# Designing an antibody Fv against MinC

The target is the bacterial septum site-determining protein MinC: PPPAGLTVRHPVRSGQVIYVPHGDLVVLSPVSSGAELIANDNIHVYAPLRGRAMAGAHNNADASIFCMSLEAEFVSIAGRYLMADEIPDEHRGKPARISVQNDGLVITRL

The starting Fv, with heavy (HC) and light (LC) chains each numbered sequentially: VH: DVQLQESGPSLVKPSQTLSLTCSVTGDSIKNFGGSWIRKFPGNRLEYMGYVGRKKSTYYNPSLKSRISITRDTSKNQYYLDLNSVTTEDTATYYCANFLLEYWGQGTLVTVSA VL: DIVLTQSPATLSVTPGNSVSLSCRASQSVDGRLHWYQQKSHESPRLLIKAVSALASGIPSRFSGSGSGTDFTLSINSVETEDFGMYFCQQDKSRLATFGGGTKLEIK

Computed backbone of the complex, before any changes:
Amino acid sequence: PPPAGLTVRHPVRSGQVIYVPHGDLVVLSPVSSGAELIANDNIHVYAPLRGRAMAGAHNNADASIFCMSLEAEFVSIAGRYLMADEIPDEHRGKPARISVQNDGLVITRL
Amino acid sequence: DVQLQESGPSLVKPSQTLSLTCSVTGDSIKNFGGSWIRKFPGNRLEYMGYVGRKKSTYYNPSLKSRISITRDTSKNQYYLDLNSVTTEDTATYYCANFLLEYWGQGTLVTVSA
Amino acid sequence: DIVLTQSPATLSVTPGNSVSLSCRASQSVDGRLHWYQQKSHESPRLLIKAVSALASGIPSRFSGSGSGTDFTLSINSVETEDFGMYFCQQDKSRLATFGGGTKLEIK
Repeated sequence: PPPAGLTVRHPVRSGQVIYVPHGDLVVLSPVSSGAELIANDNIHVYAPLRGRAMAGAHNNADASIFCMSLEAEFVSIAGRYLMADEIPDEHRGKPARISVQNDGLVITRL
Repeated sequence: DVQLQESGPSLVKPSQTLSLTCSVTGDSIKNFGGSWIRKFPGNRLEYMGYVGRKKSTYYNPSLKSRISITRDTSKNQYYLDLNSVTTEDTATYYCANFLLEYWGQGTLVTVSA
Repeated sequence: DIVLTQSPATLSVTPGNSVSLSCRASQSVDGRLHWYQQKSHESPRLLIKAVSALASGIPSRFSGSGSGTDFTLSINSVETEDFGMYFCQQDKSRLATFGGGTKLEIK
């Protein structure tokens, strides 16, 4: 069976890249600007997400990104993306789920 | 199975405008942006610019106001216009998505009198 | 512009042996370092995203590593289909740049 995902308890700092080839990535500390998270499945950030997150990286459009404060530079799921300036103000800095609906990224309130 | 394919002239005279089309199949370009990259003789690759999901653009400063990258979502196509070409613009031109994950097969454009 | 310097320019190897290709950036690229393969008469193919993330469909004999400004692409047990050009690319800046390439050829 593929390995279980990864849980990261420490802050993810600028310049660091966390890559999880199988399973979910769970981050329990802030993700700084300049940091990058990549998972083929879901990404959960129970803290502010200020860097970049790429879930469903191998075309898994069912993946989601969850965060406690959406301050990301960039988010993507299965090749669909949003840049920081495309995040609606109503969601910026708020708890959020990012998912694919109707073949595009949708942000919903947690 | 996103596929990109470049089309346009293979020979352009100096001072003319080079115009290329990138046709995309397998997904809607509304979901990703489009980029143009060229490869010069001698294997040097140069990023030319992109047009994003909201039609925002970025162009390589070395190309300044000579370049225009546009898109037509109804035709699922991206376009490159490069004005006032010289022989130094001879290269193989590739289109790709914003993240440079999917590339077209490339088209050689020769600029010659 | 962020300059990427690849070395060696040419690497000769017997199939079955392992190799490492180097890419050095003129300044930190914050993990925004990617690797491409290009064979004769083909377009570039993405191998490694963001230092170490294997692209879809790429064999596990390819791996990437690095920190700071120094990055490495490793190929474990080179196969005959692996010969060709390898480029690193950064997009930390809005202006993406590419390295000059390493040619991997049969010894």

Every structure and binding outcome here is a prediction drawn from a modelled interface, not a measurement.

## 1. HC S56K + LC D30L

HC S56 has no lasting contact with MinC, and LC D30 rests against target G15. Is this mutant predicted to bind more tightly or more loosely than the starting design?

More tightly, so it becomes the incumbent, the design on which further mutants are built. HC K56 forms a salt bridge with target D85, and LC L30 still covers target G15. The new charge pair and a nonpolar side chain against glycine may both help, apparently outweighing contacts lost at HC N31, R53 and K54.

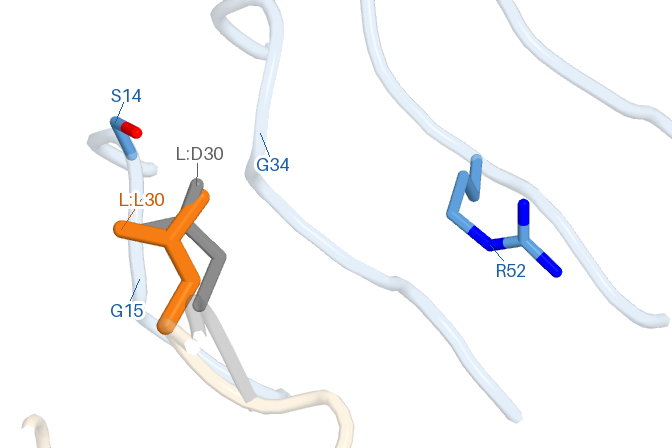
LC D30L near target S14, G15 and G34, with the old side chain gray, the new one orange and target residues blue. In every panel, a dashed line is a polar contact in that particular model; the text counts only contacts that most of the models share.

## 2. HC D27T + HC F32I

HC D27 pairs with target R80 but sits near the like-charged target D103, while HC F32 lies against target G79 and R80. Do these substitutions reduce predicted binding?

No, they increase it, and both join the incumbent. HC T27 and the HC S28 backbone hydrogen-bond to target D103, and HC R53 settles against target L82 and E86. HC I32 only grazes target G79 and Y81. Replacing charge repulsion with a hydrogen bond is a plausible cause, though the smaller HC residue 32 may also contribute.

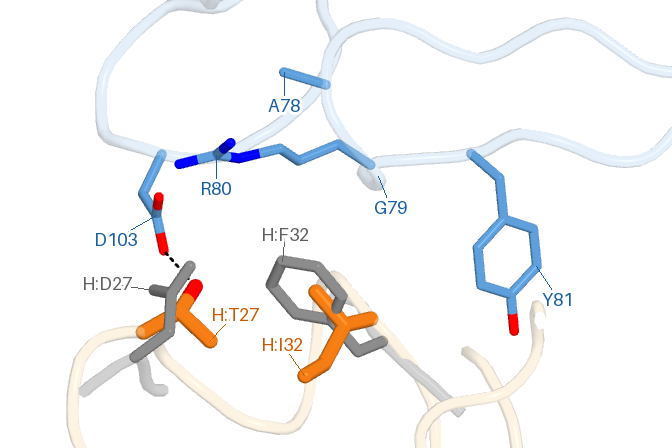
HC D27T + HC F32I beside target G79, R80, Y81 and D103.

## 3. HC N31Y + HC R53Q

HC N31 hydrogen-bonds to target D103. HC R53 lies along target Y81, L82 and E86, forming a salt bridge with the last. What is the predicted effect on binding?

None, so the incumbent stays. HC Y31 leans on target R80, D103 and G104, and HC Q53 hydrogen-bonds to the target Y81 backbone. These contacts may roughly repay those given up.

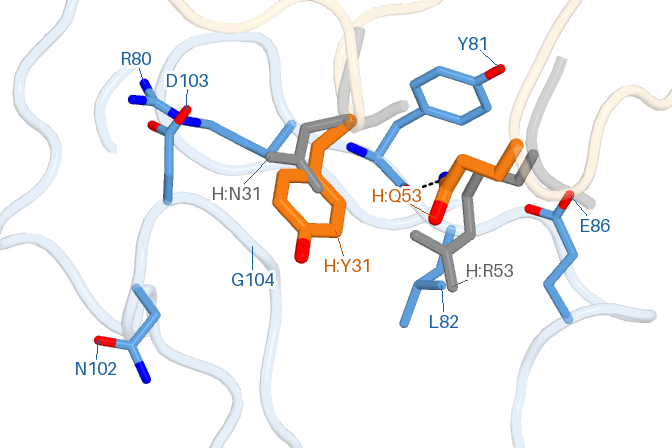
HC N31Y + HC R53Q among target R80, Y81, E86 and D103.

## 4. HC T27K + HC G52W

HC T27 hydrogen-bonds to target D103, and HC G52 just brushes target Y81. Any binding benefit from this pair?

None. It is a large predicted liability and is dropped. The mutant cannot be placed reliably on MinC, so no contacts explain the result. Tryptophan may need more room than the glycine site offers, but the lysine could also be responsible.

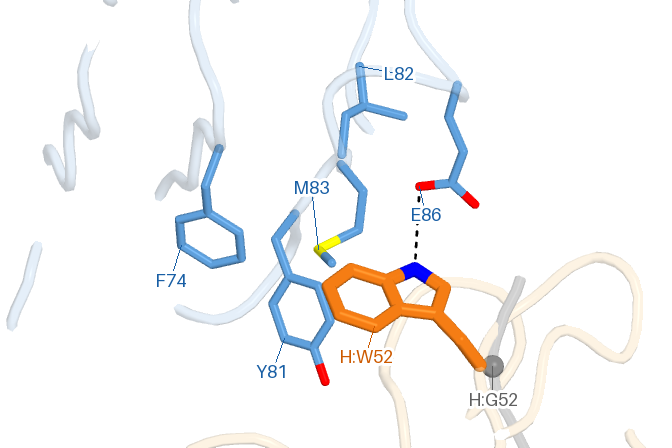
HC G52W with target F74, Y81 and M83.

## 5. HC I32Y + HC Y50W

HC I32 lightly touches target G79 and Y81, and HC Y50 just reaches target M83. Should we expect tighter or looser binding than the incumbent's?

Far looser, by prediction, so neither substitution is kept. HC Y32 meets target G79 and hydrogen-bonds to target R80, while HC W50 presses on target M83. However, HC S28 loses its bond to target D103, and HC R53 its packing against target L82 and E86. The added bulk may push neighbouring residues out of place.

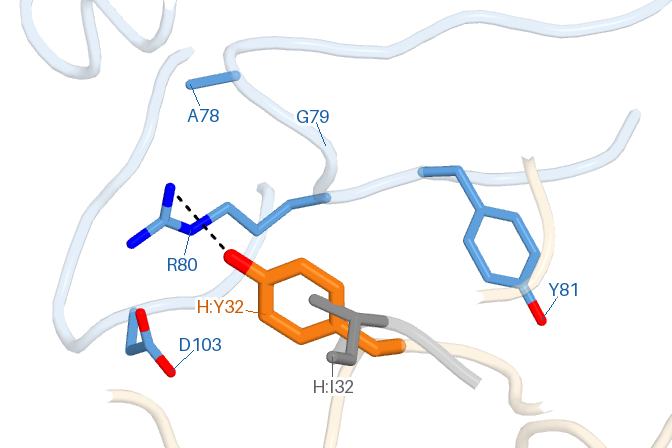
HC I32Y beside target G79, R80 and Y81.

## 6. HC Y102R + LC G31S

HC Y102 skims target N59, and LC G31 has faint contact with target G15, V17 and E36. Does this mutant reduce predicted binding?

Yes, it does, and the incumbent stands. HC R102 finds no stable partner, LC S31 makes only glancing contacts, and HC R53 slips off target L82. An unpaired charge at the interface edge may be costly, but neither substitution is tested alone.

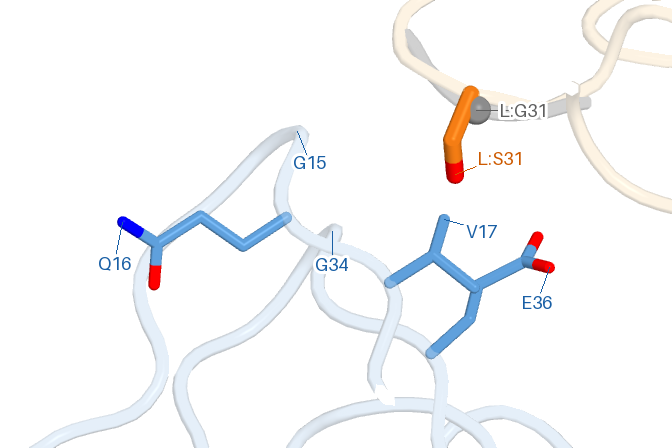
LC G31S near target G15, Q16, V17 and E36.

## 7. HC I32W + HC L99M

HC I32 sits loosely by target G79 and Y81, while HC L99 nestles against target F74 and G79. Which verdict describes the predicted change in binding?

Decline, so the mutant is set aside. HC M99 keeps the leucine's partners and HC W32 rests on target G79, but HC T27 and S28 lose their hydrogen bonds to target D103. As in mutant 5, an aromatic ring at HC 32 may unseat its own loop.

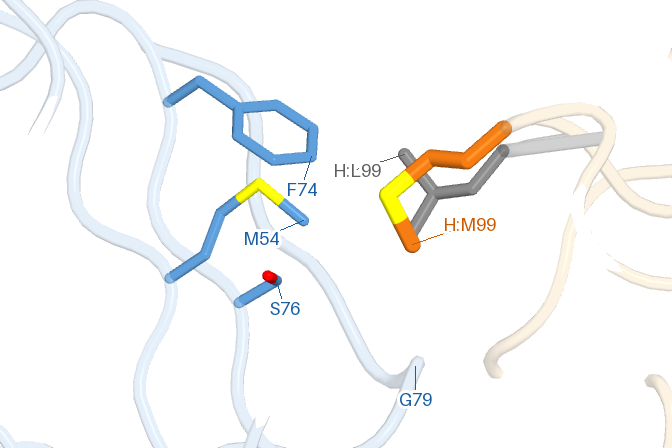
HC L99M with target M54, F74, S76 and G79.

## 8. HC T27E + HC R53Y

HC T27 bonds to target D103, and HC R53 spans target Y81 and L82 while pairing with target E86. Does binding gain anything here?

No, the prediction is a severe loss, and the incumbent remains. No dependable bound structure emerges, so any reason is conjecture. Glutamate would return a negative charge to the vicinity of target D103, and a rigid tyrosine may not fit where arginine bends.

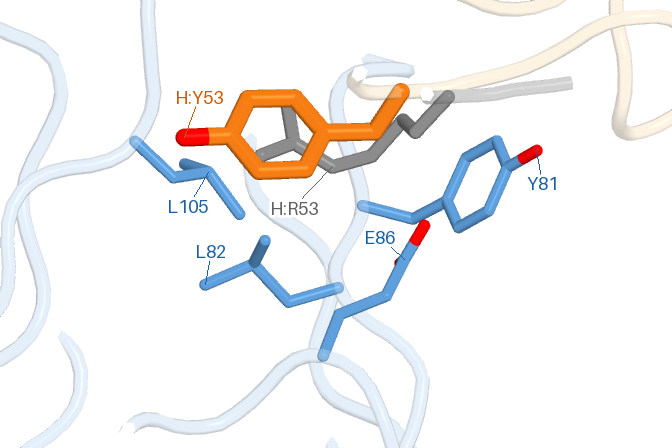
HC R53Y near target Y81, L82 and E86.

## 9. HC S28Y + LC A50P

HC S28 bonds through its backbone to target D103, and LC A50 sits against target V17. Is the modelled grip tighter or looser with these substitutions?

Much looser, and both are discarded. HC Y28 keeps the backbone bond and adds packing against target D103, while LC P50 contacts target V17 and I38. HC N31 gains a backbone bond to target Y81, but LC L30 leaves target G15 and LC A53 leaves target I38. Proline may distort the light chain's fit, although the tyrosine cannot be cleared.

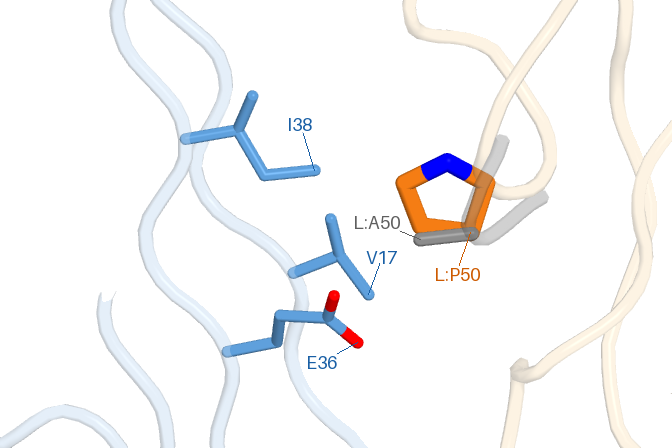
LC A50P beside target V17, E36 and I38.

## 10. HC Y102G + LC S56F

HC Y102 grazes target N59, and LC S56 lies against target H58. Does this pair weaken predicted binding?

Yes, greatly, so the incumbent is unchanged. LC F56 still meets target H58, HC G102 has no lasting partner, and HC T27 and S28 let go of target D103. The local contacts do not explain so large a loss; a more flexible HC loop or the bulky LC ring might shift the whole Fv.

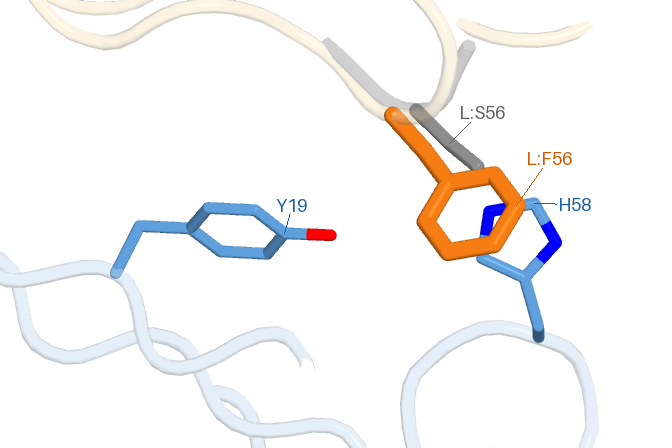
LC S56F near target Y19 and H58, with the old binder overlaid on the new pose.

## 11. LC G31Y + LC R32I

LC G31 brushes target G15, V17 and E36. LC R32 forms a salt bridge with target E36 while lying against the like-charged target R52. What is predicted for binding?

Collapse, and the mutant is rejected. LC Y31 covers target G15 and V17, but LC I32 holds on to nothing. The salt bridge probably matters more than relief from the nearby positive charge, though the tyrosine's bulk may also hurt.

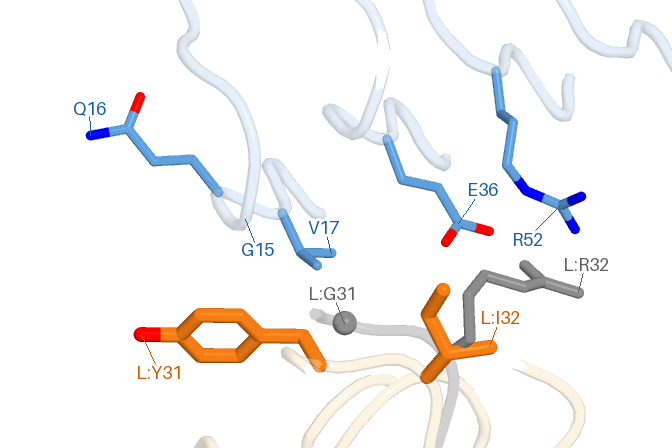
LC G31Y + LC R32I among target G15, V17, E36 and R52.

## 12. LC G31S + LC S52I

LC G31 is only just in reach of target G15, V17 and E36, as LC S52 is of target Y19. Any benefit to binding from these substitutions?

Yes, a predicted benefit, making this the incumbent. LC S31 hydrogen-bonds to the target G15 backbone, LC I52 fits against target V17 and Y19, and HC Y102 gains a hydrogen bond to target N59. Since LC G31S also appears in the unsuccessful mutant 6, isoleucine's hydrophobic packing is the likelier driver, perhaps positioning the serine too.

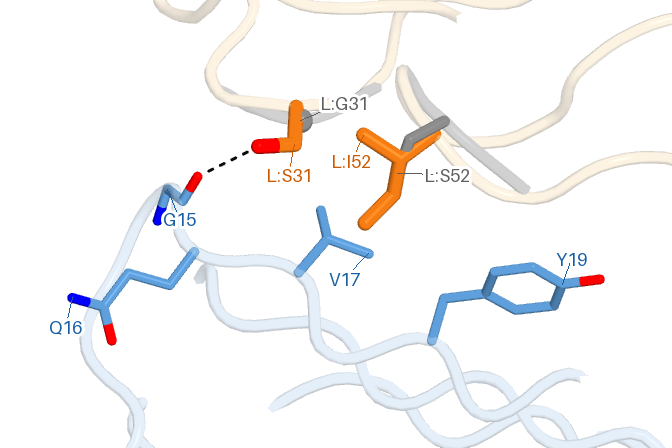
LC G31S + LC S52I with target G15, V17 and Y19.

## 13. HC T27Y + HC N31D

HC T27 and N31 both hydrogen-bond to target D103. Would this mutant be expected to bind more tightly or more loosely?

More loosely, so it is not carried forward. HC Y27 merely skims target R80 and D103, and HC D31 rests on target G104. HC I32 gains packing, but HC L99 parts from target G79 and HC Y102 loses its bond to target N59. Trading hydrogen-bond donors for a negative charge near target D103 is a likely cost.

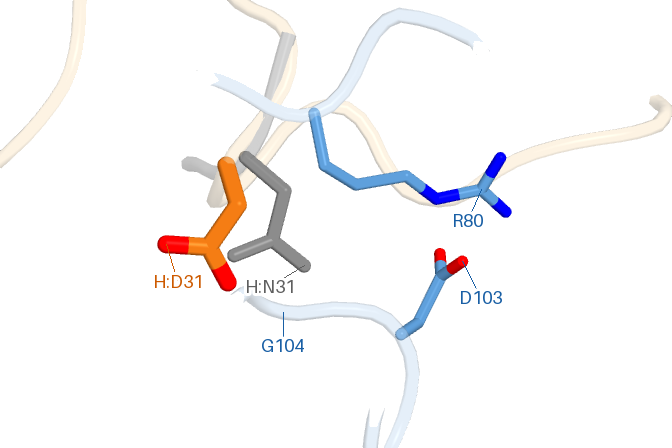
HC N31D beside target R80, D103 and G104.

## 14. HC R53L + HC Y102N

HC R53 contacts target Y81 and L82 and forms a salt bridge with target E86, while HC Y102 bonds to target N59. Does replacing them reduce binding?

No, predicted binding holds, and the incumbent keeps its place. HC L53 lies against target Y81 and E86, and HC N102 makes no persistent contact. Together with mutant 3, this suggests that the HC R53 salt bridge is dispensable.

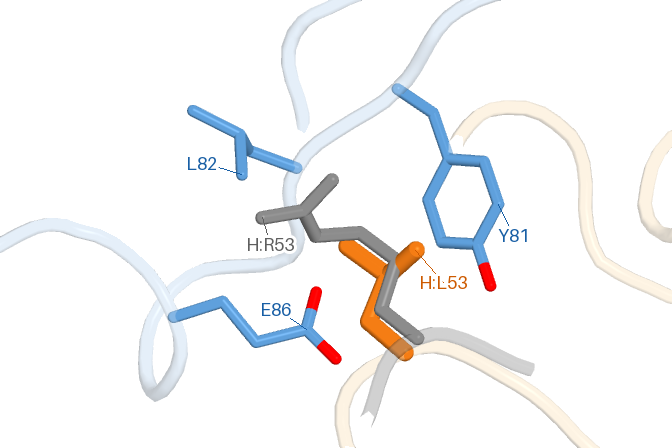
HC R53L with target Y81, L82 and E86.

## 15. HC T27N + HC S28N

HC T27 and the HC S28 backbone hydrogen-bond to target D103. What verdict gives the predicted consequence for binding?

None, and the incumbent is retained. Both asparagines only brush target D103, and HC N31 loses a bond to it as well. These hydrogen bonds therefore seem replaceable, and their loss alone is unlikely to explain earlier declines. Staying small and neutral here may matter more.

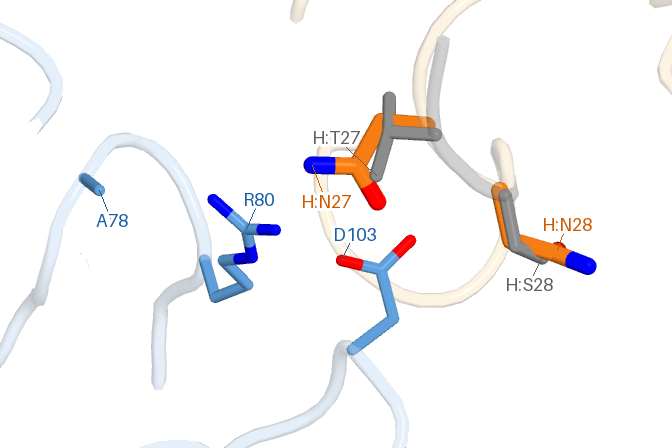
HC T27N + HC S28N near target A78, R80 and D103.

## What MinC wants from a binder

Mutant 12 is the best design overall, predicted to bind far better than the start. It carries HC D27T + F32I + S56K and LC D30L + G31S + S52I.

Its sequence is: VH: DVQLQESGPSLVKPSQTLSLTCSVTGTSIKNIGGSWIRKFPGNRLEYMGYVGRKKKTYYNPSLKSRISITRDTSKNQYYLDLNSVTTEDTATYYCANFLLEYWGQGTLVTVSA VL: DIVLTQSPATLSVTPGNSVSLSCRASQSVLSRLHWYQQKSHESPRLLIKAVIALASGIPSRFSGSGSGTDFTLSINSVETEDFGMYFCQQDKSRLATFGGGTKLEIK

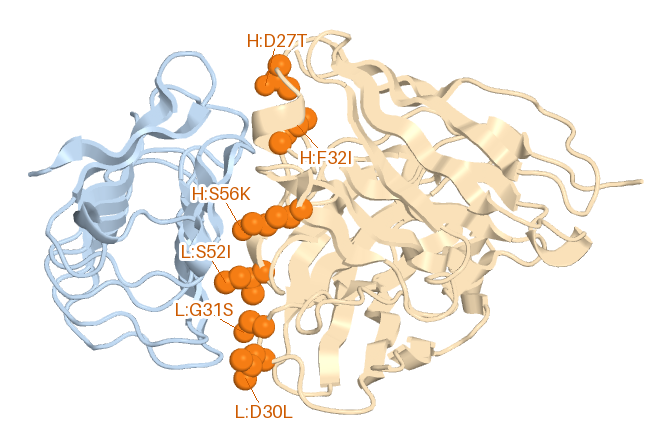
The final complex, with MinC pale blue, the Fv pale orange and side chains that differ from the start as orange spheres.

Because substitutions come in pairs, preferences at single positions are inferences. The predictions favor positive charges facing particular acids: HC K56 for target D85 and E86, and LC R32 for target E36. Near target D103, they favor small, neutral, polar residues at HC 27 and 28 and an uncharged one at HC 31. HC 53 is more forgiving, accepting arginine, glutamine or leucine.

They also favor moderate hydrophobic side chains, with LC L30 on target G15 and LC I52 on target V17 and Y19. LC A50 and A53 share that patch, and LC S31 bonds to its backbone. HC F98, never varied, and HC L99 cover target F74, G79, Y81 and M83.

The predictions argue against acids near target D103, aromatic rings at HC 32 and removal of LC R32. With less certainty, they disfavor proline at LC 50, arginine or glycine at HC 102, and large rings in place of the small residues at HC 52, LC 31 and LC 56.